# Antibody Fv mutations against ribosomal protein eS17

This site on the small ribosomal subunit protein eS17, from TACK group archaea, mixes greasy and charged chemistry in a small space. A binder has to cover the target's Leu19, Tyr20 and Val38 while accommodating Glu15, Asp22 and Lys23, whose charges are costly to bury without partners. Every structure and binding effect described here is computed, not measured.

Target sequence: MGKIRPRYIKRAAEELISLYGDKASKDFEANKELVNAVAKVPSKRIRNKIAGYVTHVVRMESEEASEEAPRLEEVEE

Starting antibody Fv: VH: QVQLVQSGAEVKKPGASVKVSCKASGYTFRKRQMHWVRQAPGQGLEWMGYISPESDIAKYNEKFRGKATMTSDTSASTAYMELSSLRSDDTAVYYCARGQNSYISFAYWGQGTTVTVSS VL: DIVMTQSPSTLSASVGDRVTITCKASQDILNFLAWYQQKPGKAPKLLISDASKLASGVPSRFSGSGSGTEFTLTISSLQPDDFATYFCQQSGPFPFTFGQGTKLEIK

In silico complex, binder last:
Amino acid sequence: MGKIRPRYIKRAAEELISLYGDKASKDFEANKELVNAVAKVPSKRIRNKIAGYVTHVVRMESEEASEEAPRLEEVEE
Amino acid sequence: QVQLVQSGAEVKKPGASVKVSCKASGYTFRKRQMHWVRQAPGQGLEWMGYISPESDIAKYNEKFRGKATMTSDTSASTAYMELSSLRSDDTAVYYCARGQNSYISFAYWGQGTTVTVSS
Amino acid sequence: DIVMTQSPSTLSASVGDRVTITCKASQDILNFLAWYQQKPGKAPKLLISDASKLASGVPSRFSGSGSGTEFTLTISSLQPDDFATYFCQQSGPFPFTFGQGTKLEIK
Repeated sequence: MGKIRPRYIKRAAEELISLYGDKASKDFEANKELVNAVAKVPSKRIRNKIAGYVTHVVRMESEEASEEAPRLEEVEE
Repeated sequence: QVQLVQSGAEVKKPGASVKVSCKASGYTFRKRQMHWVRQAPGQGLEWMGYISPESDIAKYNEKFRGKATMTSDTSASTAYMELSSLRSDDTAVYYCARGQNSYISFAYWGQGTTVTVSS
Repeated sequence: DIVMTQSPSTLSASVGDRVTITCKASQDILNFLAWYQQKPGKAPKLLISDASKLASGVPSRFSGSGSGTEFTLTISSLQPDDFATYFCQQSGPFPFTFGQGTKLEIK
């Protein structure tokens, strides 16, 4: 069981966003459900921390998109 | 438009290795994972893993850990999968694939690369 | 690993028929399910994502439904172009897994 460092929470959340970013949202409760469905985590505390970081990143990206009409160079459709 | 173009068919002997390429165009290559899926003759589809060009980290289906090595070259917009210590049961069509709106539902597929392992 | 079980394995039908293919997951996968069509010698083609979301360019006669552990693909009026093999795919926990396929044949 050991200690879970903030880097591990960040890495898990970023991997989840890279794979499931279209399903991640600004809603913390929805993100908890997402983490439960796709990841195996040691505890509900760690799950909540991952979901919290996912929620934070989604909110930050949403603010950047609304401040600047961003170049969406990525795949469309 | 997104295009995934794979390297050509390969015939190999047991014990050899093969490296399949998947050249991508029509999107920012480093921003999306490239997945690999195999289909043995007359069989269904099997997810092998992915490479993330942005982080250069691969994630494998445990079944293929040690068999497959997934890499990428962002400057060439190309993903690679190397299969080592080939056996006859590695004979299959190997596809590269990429998600779209749902990053894990594969909207874009390469044409497939047939790898045949025979004496 | 999550086992995806399709039924039937083979389906014989006529042009104009309504056909339904079922996919069952061995555990709850929410709506993390996709459907693919594959013709001989070709790569799979995405039909449905997120259990029910029609992919771009796919005819509206295709529809998907379900959540949790049971999912269906429906073709409301079968066309000649629809004779192919169909696969479901779960994309919840790793490893992603596919159903064994349903071959849709002309009666």

Numbering runs sequentially along each chain rather than by an antibody scheme.

## Heavy-chain S102Y + light-chain D50V

Heavy-chain Ser102 grazes target Asp22 and Lys23, while light-chain Asp50 forms a salt bridge with that lysine, close to the like-charged Asp22. The mutant is a poorer predicted binder than the start. No reliable pose emerges, so crowding by tyrosine and loss of the salt bridge are only possibilities.

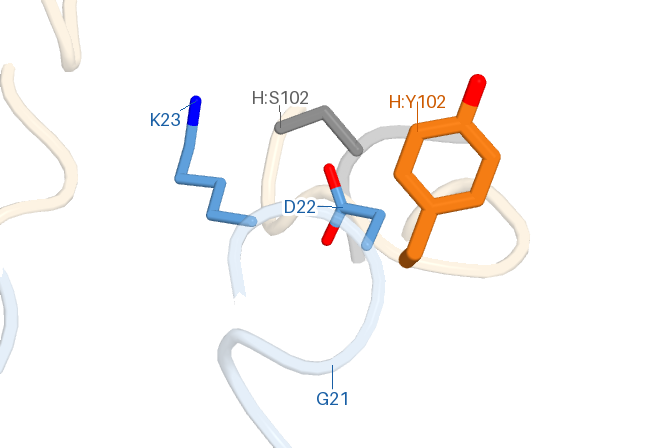
Heavy-chain S102Y is overlaid on the earlier pose, old side chain gray and new orange, with target Gly21, Asp22 and Lys23 in blue. In every panel, a dashed line is a polar contact in that particular model; only those that persist from model to model count as bonds in the text.

## Heavy-chain Y50L + light-chain F32V

Heavy-chain Tyr50 hydrogen-bonds to target Glu15 and rests on Leu19; light-chain Phe32 covers target Lys23, Leu34 and Val38. Replacing both rings gives a poorer predicted binder with an uncertain pose. The smaller side chains probably cover less surface, and leucine lacks the hydrogen-bonding hydroxyl.

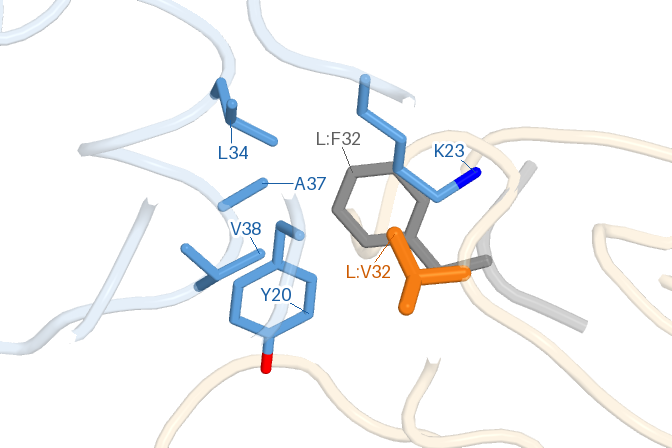
Light-chain F32V is shown with target Tyr20, Lys23, Leu34, Ala37 and Val38.

## Heavy-chain K31L + S102K

Heavy-chain Lys31 has no lasting contact, and heavy-chain Ser102 skims target Asp22 and Lys23. This pair makes a poorer predicted binder. Its placement is unresolved, though a lysine near target Asp22 could also be repelled by Lys23.

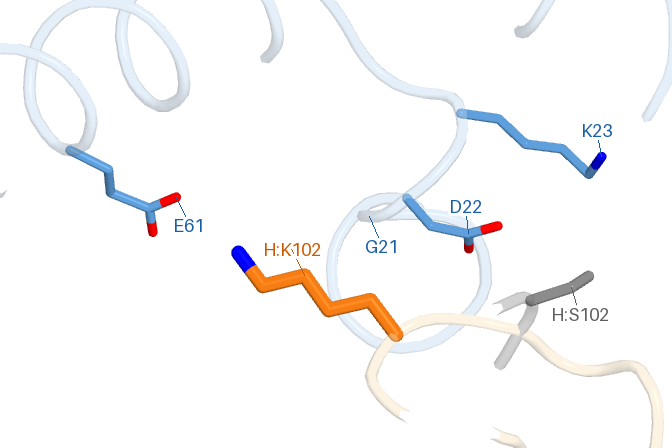
Heavy-chain S102K is overlaid on the earlier pose near target Asp22, Lys23 and Glu61.

## Heavy-chain Q100N + Y103W

In CDR-H3, Gln100 hydrogen-bonds to target Glu77, and Tyr103 lies across target Ser18, Leu19 and Gly21. The result is a poorer predicted binder, without a dependable pose. Asparagine may be too short, or tryptophan too bulky.

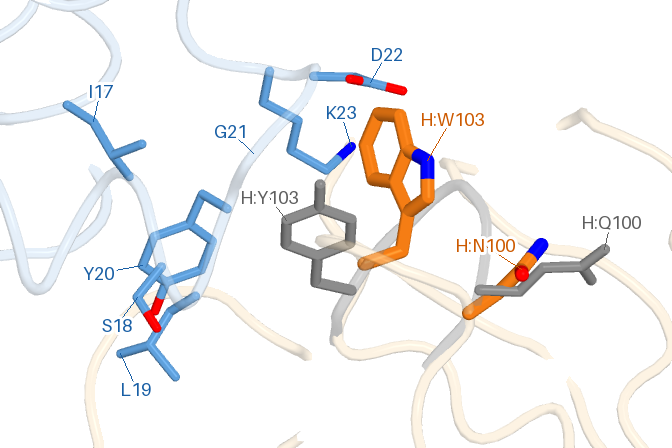
Heavy-chain Q100N + Y103W appears with the target stretch from Ile17 to Lys23.

## Heavy-chain I104M + light-chain D50Q

Heavy-chain Ile104 sits against target Leu19 and Tyr20, and light-chain Asp50 pairs with target Lys23. The mutant is a poorer predicted binder and cannot be placed reliably. Losing the charge, as with D50V, is one plausible cost; methionine's flexibility is another.

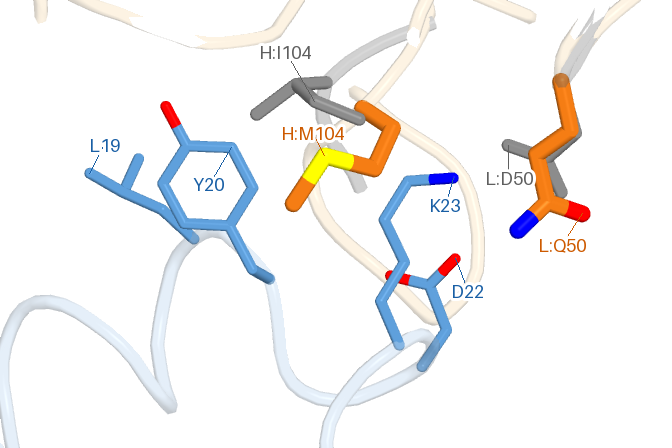
Heavy-chain I104M + light-chain D50Q is overlaid on the earlier pose beside target Leu19, Tyr20, Asp22 and Lys23.

## Heavy-chain Y108F + light-chain F96L

Heavy-chain Tyr108 brushes target Glu77, while light-chain Phe96 meets target Tyr20. Together the mutations yield a poorer predicted binder. Lost aromatic packing might be responsible, but there is no trustworthy pose to check.

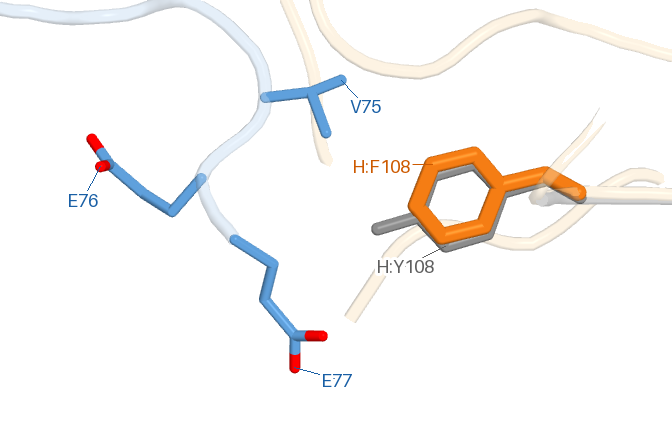
Heavy-chain Y108F is overlaid on the earlier pose near target Val75, Glu76 and Glu77.

## Heavy-chain Q100N + light-chain F94H

Heavy-chain Gln100 reaches target Glu77, and light-chain Phe94 leans on target Leu19. This mutant is a poorer predicted binder, its pose unsettled. Polar histidine may suit a leucine neighbor badly, although Q100N could equally be the cause.

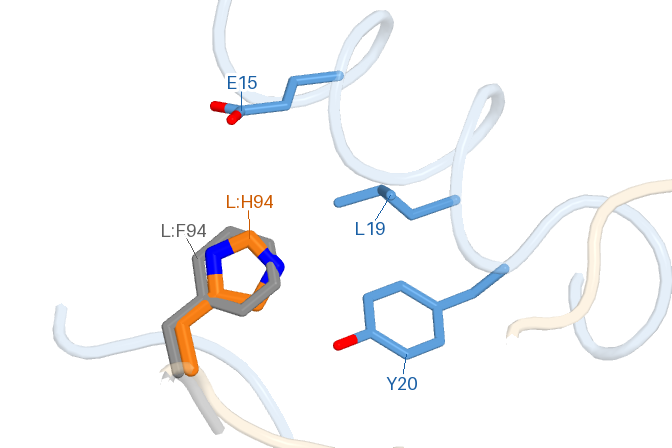
Light-chain F94H is overlaid on the earlier pose with target Glu15, Leu19 and Tyr20.

## Heavy-chain K59Y + S102R

Heavy-chain Lys59 forms a salt bridge with target Glu15, and heavy-chain Ser102 lightly touches target Asp22 and Lys23. A poorer predicted binder results, so the start remains the best design so far. The pose is unclear, but tyrosine cannot keep the salt bridge, and heavy-chain position 102 may have little room for large residues.

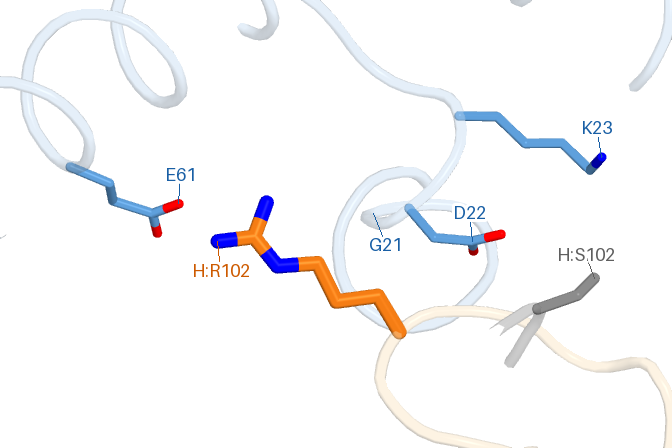
Heavy-chain S102R is overlaid on the earlier pose near target Asp22, Lys23 and Glu61.

## Heavy-chain R98F + light-chain F94L

Heavy-chain Arg98, at the base of CDR-H3, has no persistent target contact; light-chain Phe94 touches target Leu19. The mutant is a far better predicted binder, and both mutations are carried forward.

Heavy-chain Phe98 also stays off the target, and light-chain Leu94 keeps the Leu19 contact. Heavy-chain Tyr103 trades target Ser18 for Asp22, heavy-chain Ile104 gains target Lys23, and light-chain Phe32 gains target Ala37. Leucine may fit more neatly while staying nonpolar, or phenylalanine may reshape CDR-H3; the contacts do not settle which.

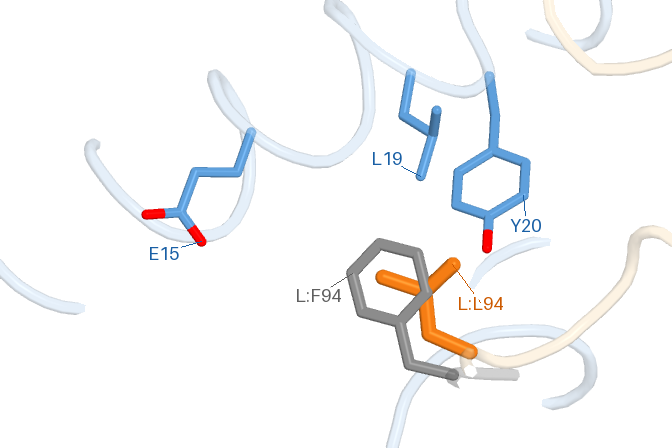
Light-chain F94L is shown with target Glu15, Leu19 and Tyr20.

## Heavy-chain S55F + light-chain P93Q

Heavy-chain Ser55, in CDR-H2, makes no regular contact, whereas light-chain Pro93 rests on target Val38. This is a better predicted binder and becomes the best design so far.

Heavy-chain Phe55 lies on target Glu14, Ile17 and Ser18, and its backbone hydrogen-bonds to Arg11. Light-chain Gln93 only grazes target Tyr20 and Lys40. Hydrogen bonding to target Ser18 passes from heavy-chain Gln33 to heavy-chain Tyr50. The ring's coverage of the helix is the likelier benefit, though neither mutation is tested alone.

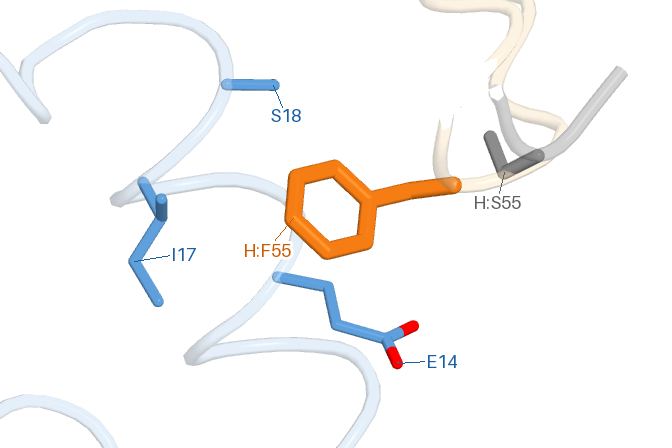
Heavy-chain S55F is shown by target Glu14, Ile17 and Ser18, with the old binder overlaid on the new pose.

## Heavy-chain Q33P + E54Y

Heavy-chain Gln33 now just brushes target Ser18, and heavy-chain Glu54 sits near the like-charged target Glu61. The mutant is about as good a predicted binder as the best design so far and is not kept. Proline still brushes Ser18, and tyrosine hydrogen-bonds to Glu61. Any relief of repulsion may be offset by heavy-chain Phe55 losing target Ser18.

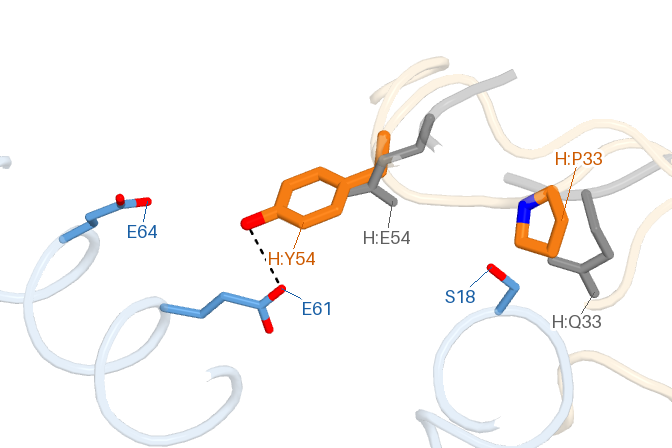
Heavy-chain Q33P + E54Y appears with target Ser18, Glu61 and Glu64.

## Heavy-chain D56P + Y103R

The backbone of heavy-chain Asp56 hydrogen-bonds to target Arg11. Heavy-chain Tyr103 covers target Leu19, Gly21 and Asp22, with a backbone hydrogen bond to Asp22. Changing both produces a far poorer predicted binder. Proline loses the Arg11 bond, and arginine merely skims the helix despite the nearby acid. Either loss could account for the drop.

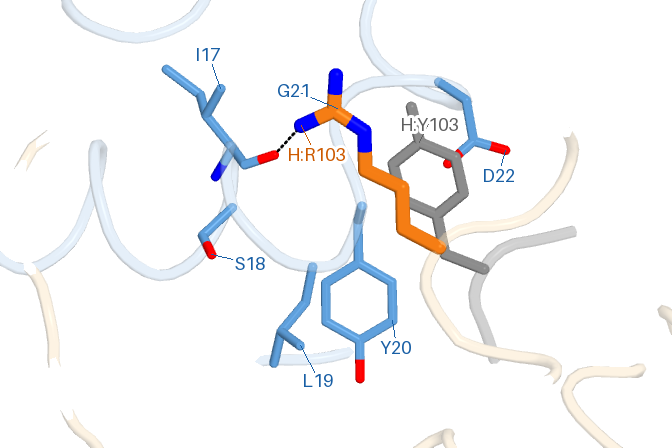
Heavy-chain Y103R is shown along target Ile17 to Asp22.

## Heavy-chain I57H + light-chain G92W

Heavy-chain Ile57 lies against target Glu14 and Glu15; light-chain Gly92 scarcely reaches target Tyr20, Ala37 and Val38. The mutant is a far poorer predicted binder.

Histidine exchanges the packing for a hydrogen bond to target Arg11. Tryptophan covers Ala37 and Val38 and bonds to Tyr20 through its backbone. Meanwhile heavy-chain Phe55 loses target Ser18 and light-chain Leu30 loses target Ala37, suggesting that the new rings disturb their neighbors.

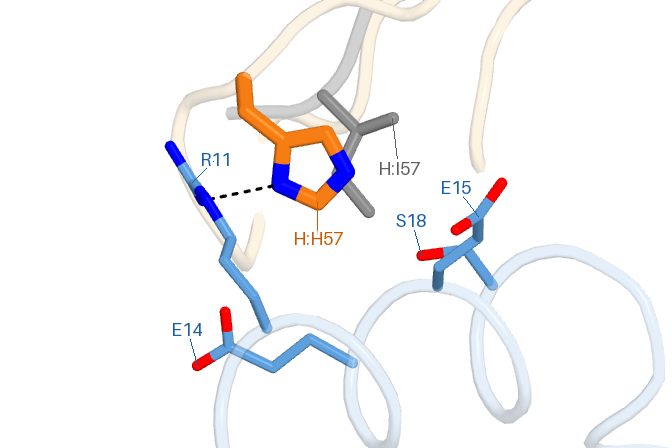
Heavy-chain I57H is shown with target Arg11, Glu14, Glu15 and Ser18.

## Heavy-chain Y103L + light-chain F32Y

Heavy-chain Tyr103 spans target Leu19, Gly21 and Asp22, and light-chain Phe32 contacts target Lys23 and Val38. The outcome is a comparable predicted binder, and neither mutation is retained. Leucine reproduces the packing and backbone bond, while the new tyrosine adds target Tyr20. Heavy-chain position 103 seems to need nonpolar surface more than a ring.

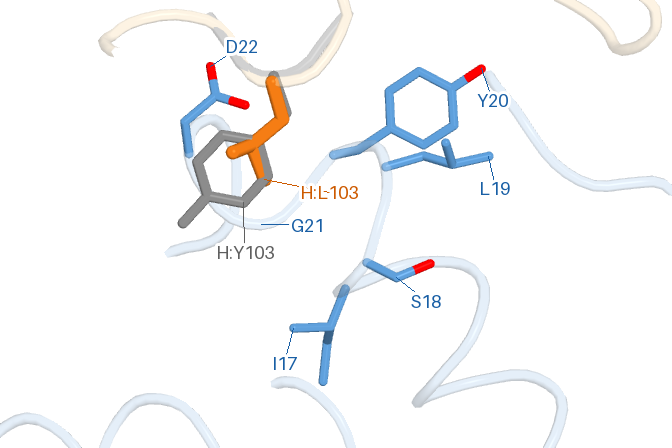
Heavy-chain Y103L is shown along target Ile17 to Asp22.

## Heavy-chain Y103S + light-chain F32A

The same two rings, one over target Leu19, Gly21 and Asp22 and the other over Lys23 and Val38, become serine and alanine. That makes a far poorer predicted binder with no credible pose. Such short side chains presumably leave one or both patches uncovered.

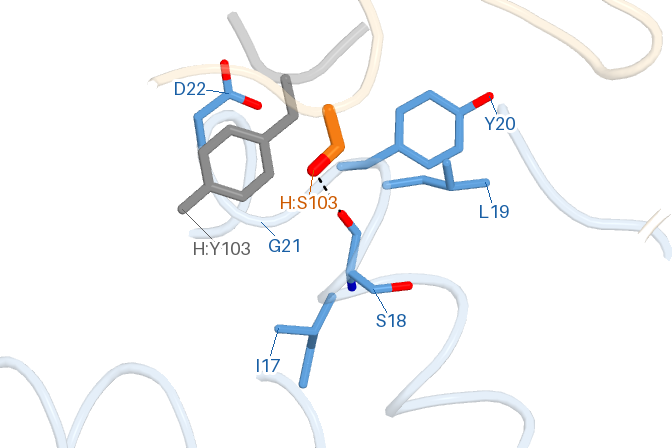
Heavy-chain Y103S is shown along target Ile17 to Asp22.

## Heavy-chain Q33P + light-chain G92L

Heavy-chain Gln33 has only glancing contact with target Ser18, as light-chain Gly92 does with target Tyr20, Ala37 and Val38. The mutant is a better predicted binder, and both mutations are kept.

Proline still grazes Ser18. Leucine rests on Val38 and hydrogen-bonds to Tyr20 through its backbone, and light-chain Phe32 gains target Tyr20. Leucine plausibly fills space without tryptophan's bulk, although a contribution from proline cannot be excluded.

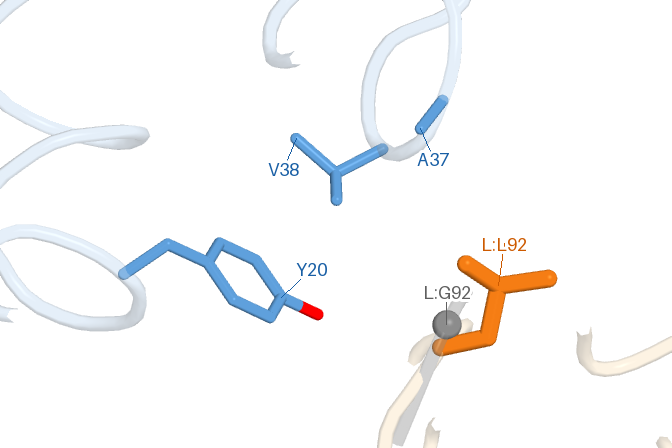
Light-chain G92L is shown with target Tyr20, Ala37 and Val38.

## Heavy-chain K59L + light-chain L92V

Heavy-chain Lys59 lies along target Glu15 and pairs with its charge; light-chain Leu92 engages target Tyr20 and Val38. As a predicted binder the mutant is roughly unchanged, and it is set aside. Leucine still touches Glu15, and valine keeps the backbone bond but loses Val38. Neither the salt bridge nor that Val38 contact appears essential.

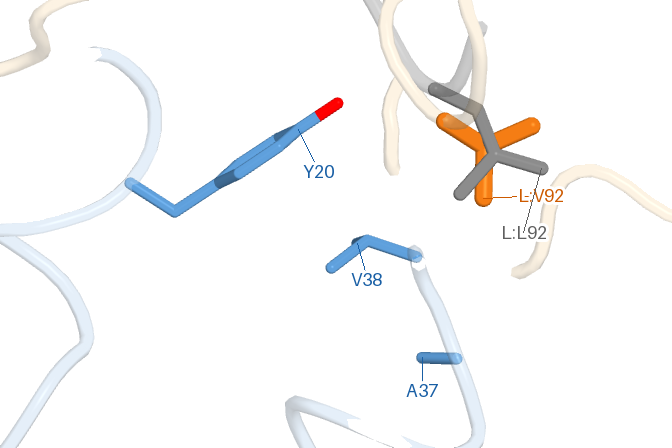
Light-chain L92V is shown with target Tyr20, Ala37 and Val38.

## Heavy-chain Q33P + S55F + R98F and light-chain G92L + P93Q + F94L

The best design overall carries these six mutations and is a far better predicted binder than the start, with a confidently modelled interface.

Final sequence: VH: QVQLVQSGAEVKKPGASVKVSCKASGYTFRKRPMHWVRQAPGQGLEWMGYISPEFDIAKYNEKFRGKATMTSDTSASTAYMELSSLRSDDTAVYYCAFGQNSYISFAYWGQGTTVTVSS VL: DIVMTQSPSTLSASVGDRVTITCKASQDILNFLAWYQQKPGKAPKLLISDASKLASGVPSRFSGSGSGTEFTLTISSLQPDDFATYFCQQSLQLPFTFGQGTKLEIK

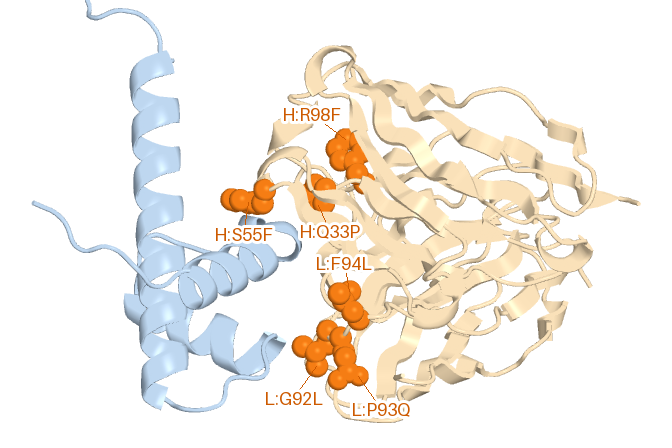
The final complex shows the target in pale blue and the binder in pale orange, with mutated side chains as orange spheres.

The predictions favor nonpolar cover over target Leu19, Tyr20 and Val38. Aromatic heavy-chain Tyr50 and light-chain Phe32 and Phe96 supply it, along with aliphatic heavy-chain Ile104 and light-chain Leu94. Tyrosine or leucine suits heavy-chain position 103, and leucine or valine suits light-chain position 92, each with a backbone hydrogen bond. Heavy-chain Phe55 and Ile57 extend the cover toward target Glu14. At the edges, light-chain Asp50 pairs with target Lys23, while the charge at heavy-chain position 59 looks dispensable.

Because all mutations come in pairs, individual preferences remain inferences. Within that limit, the predictions disfavor large residues at heavy-chain 102; serine, arginine or tryptophan at heavy-chain 103; disrupting heavy-chain 56 or 57; tryptophan at light-chain 92; neutralizing light-chain Asp50; and shrinking light-chain Phe32.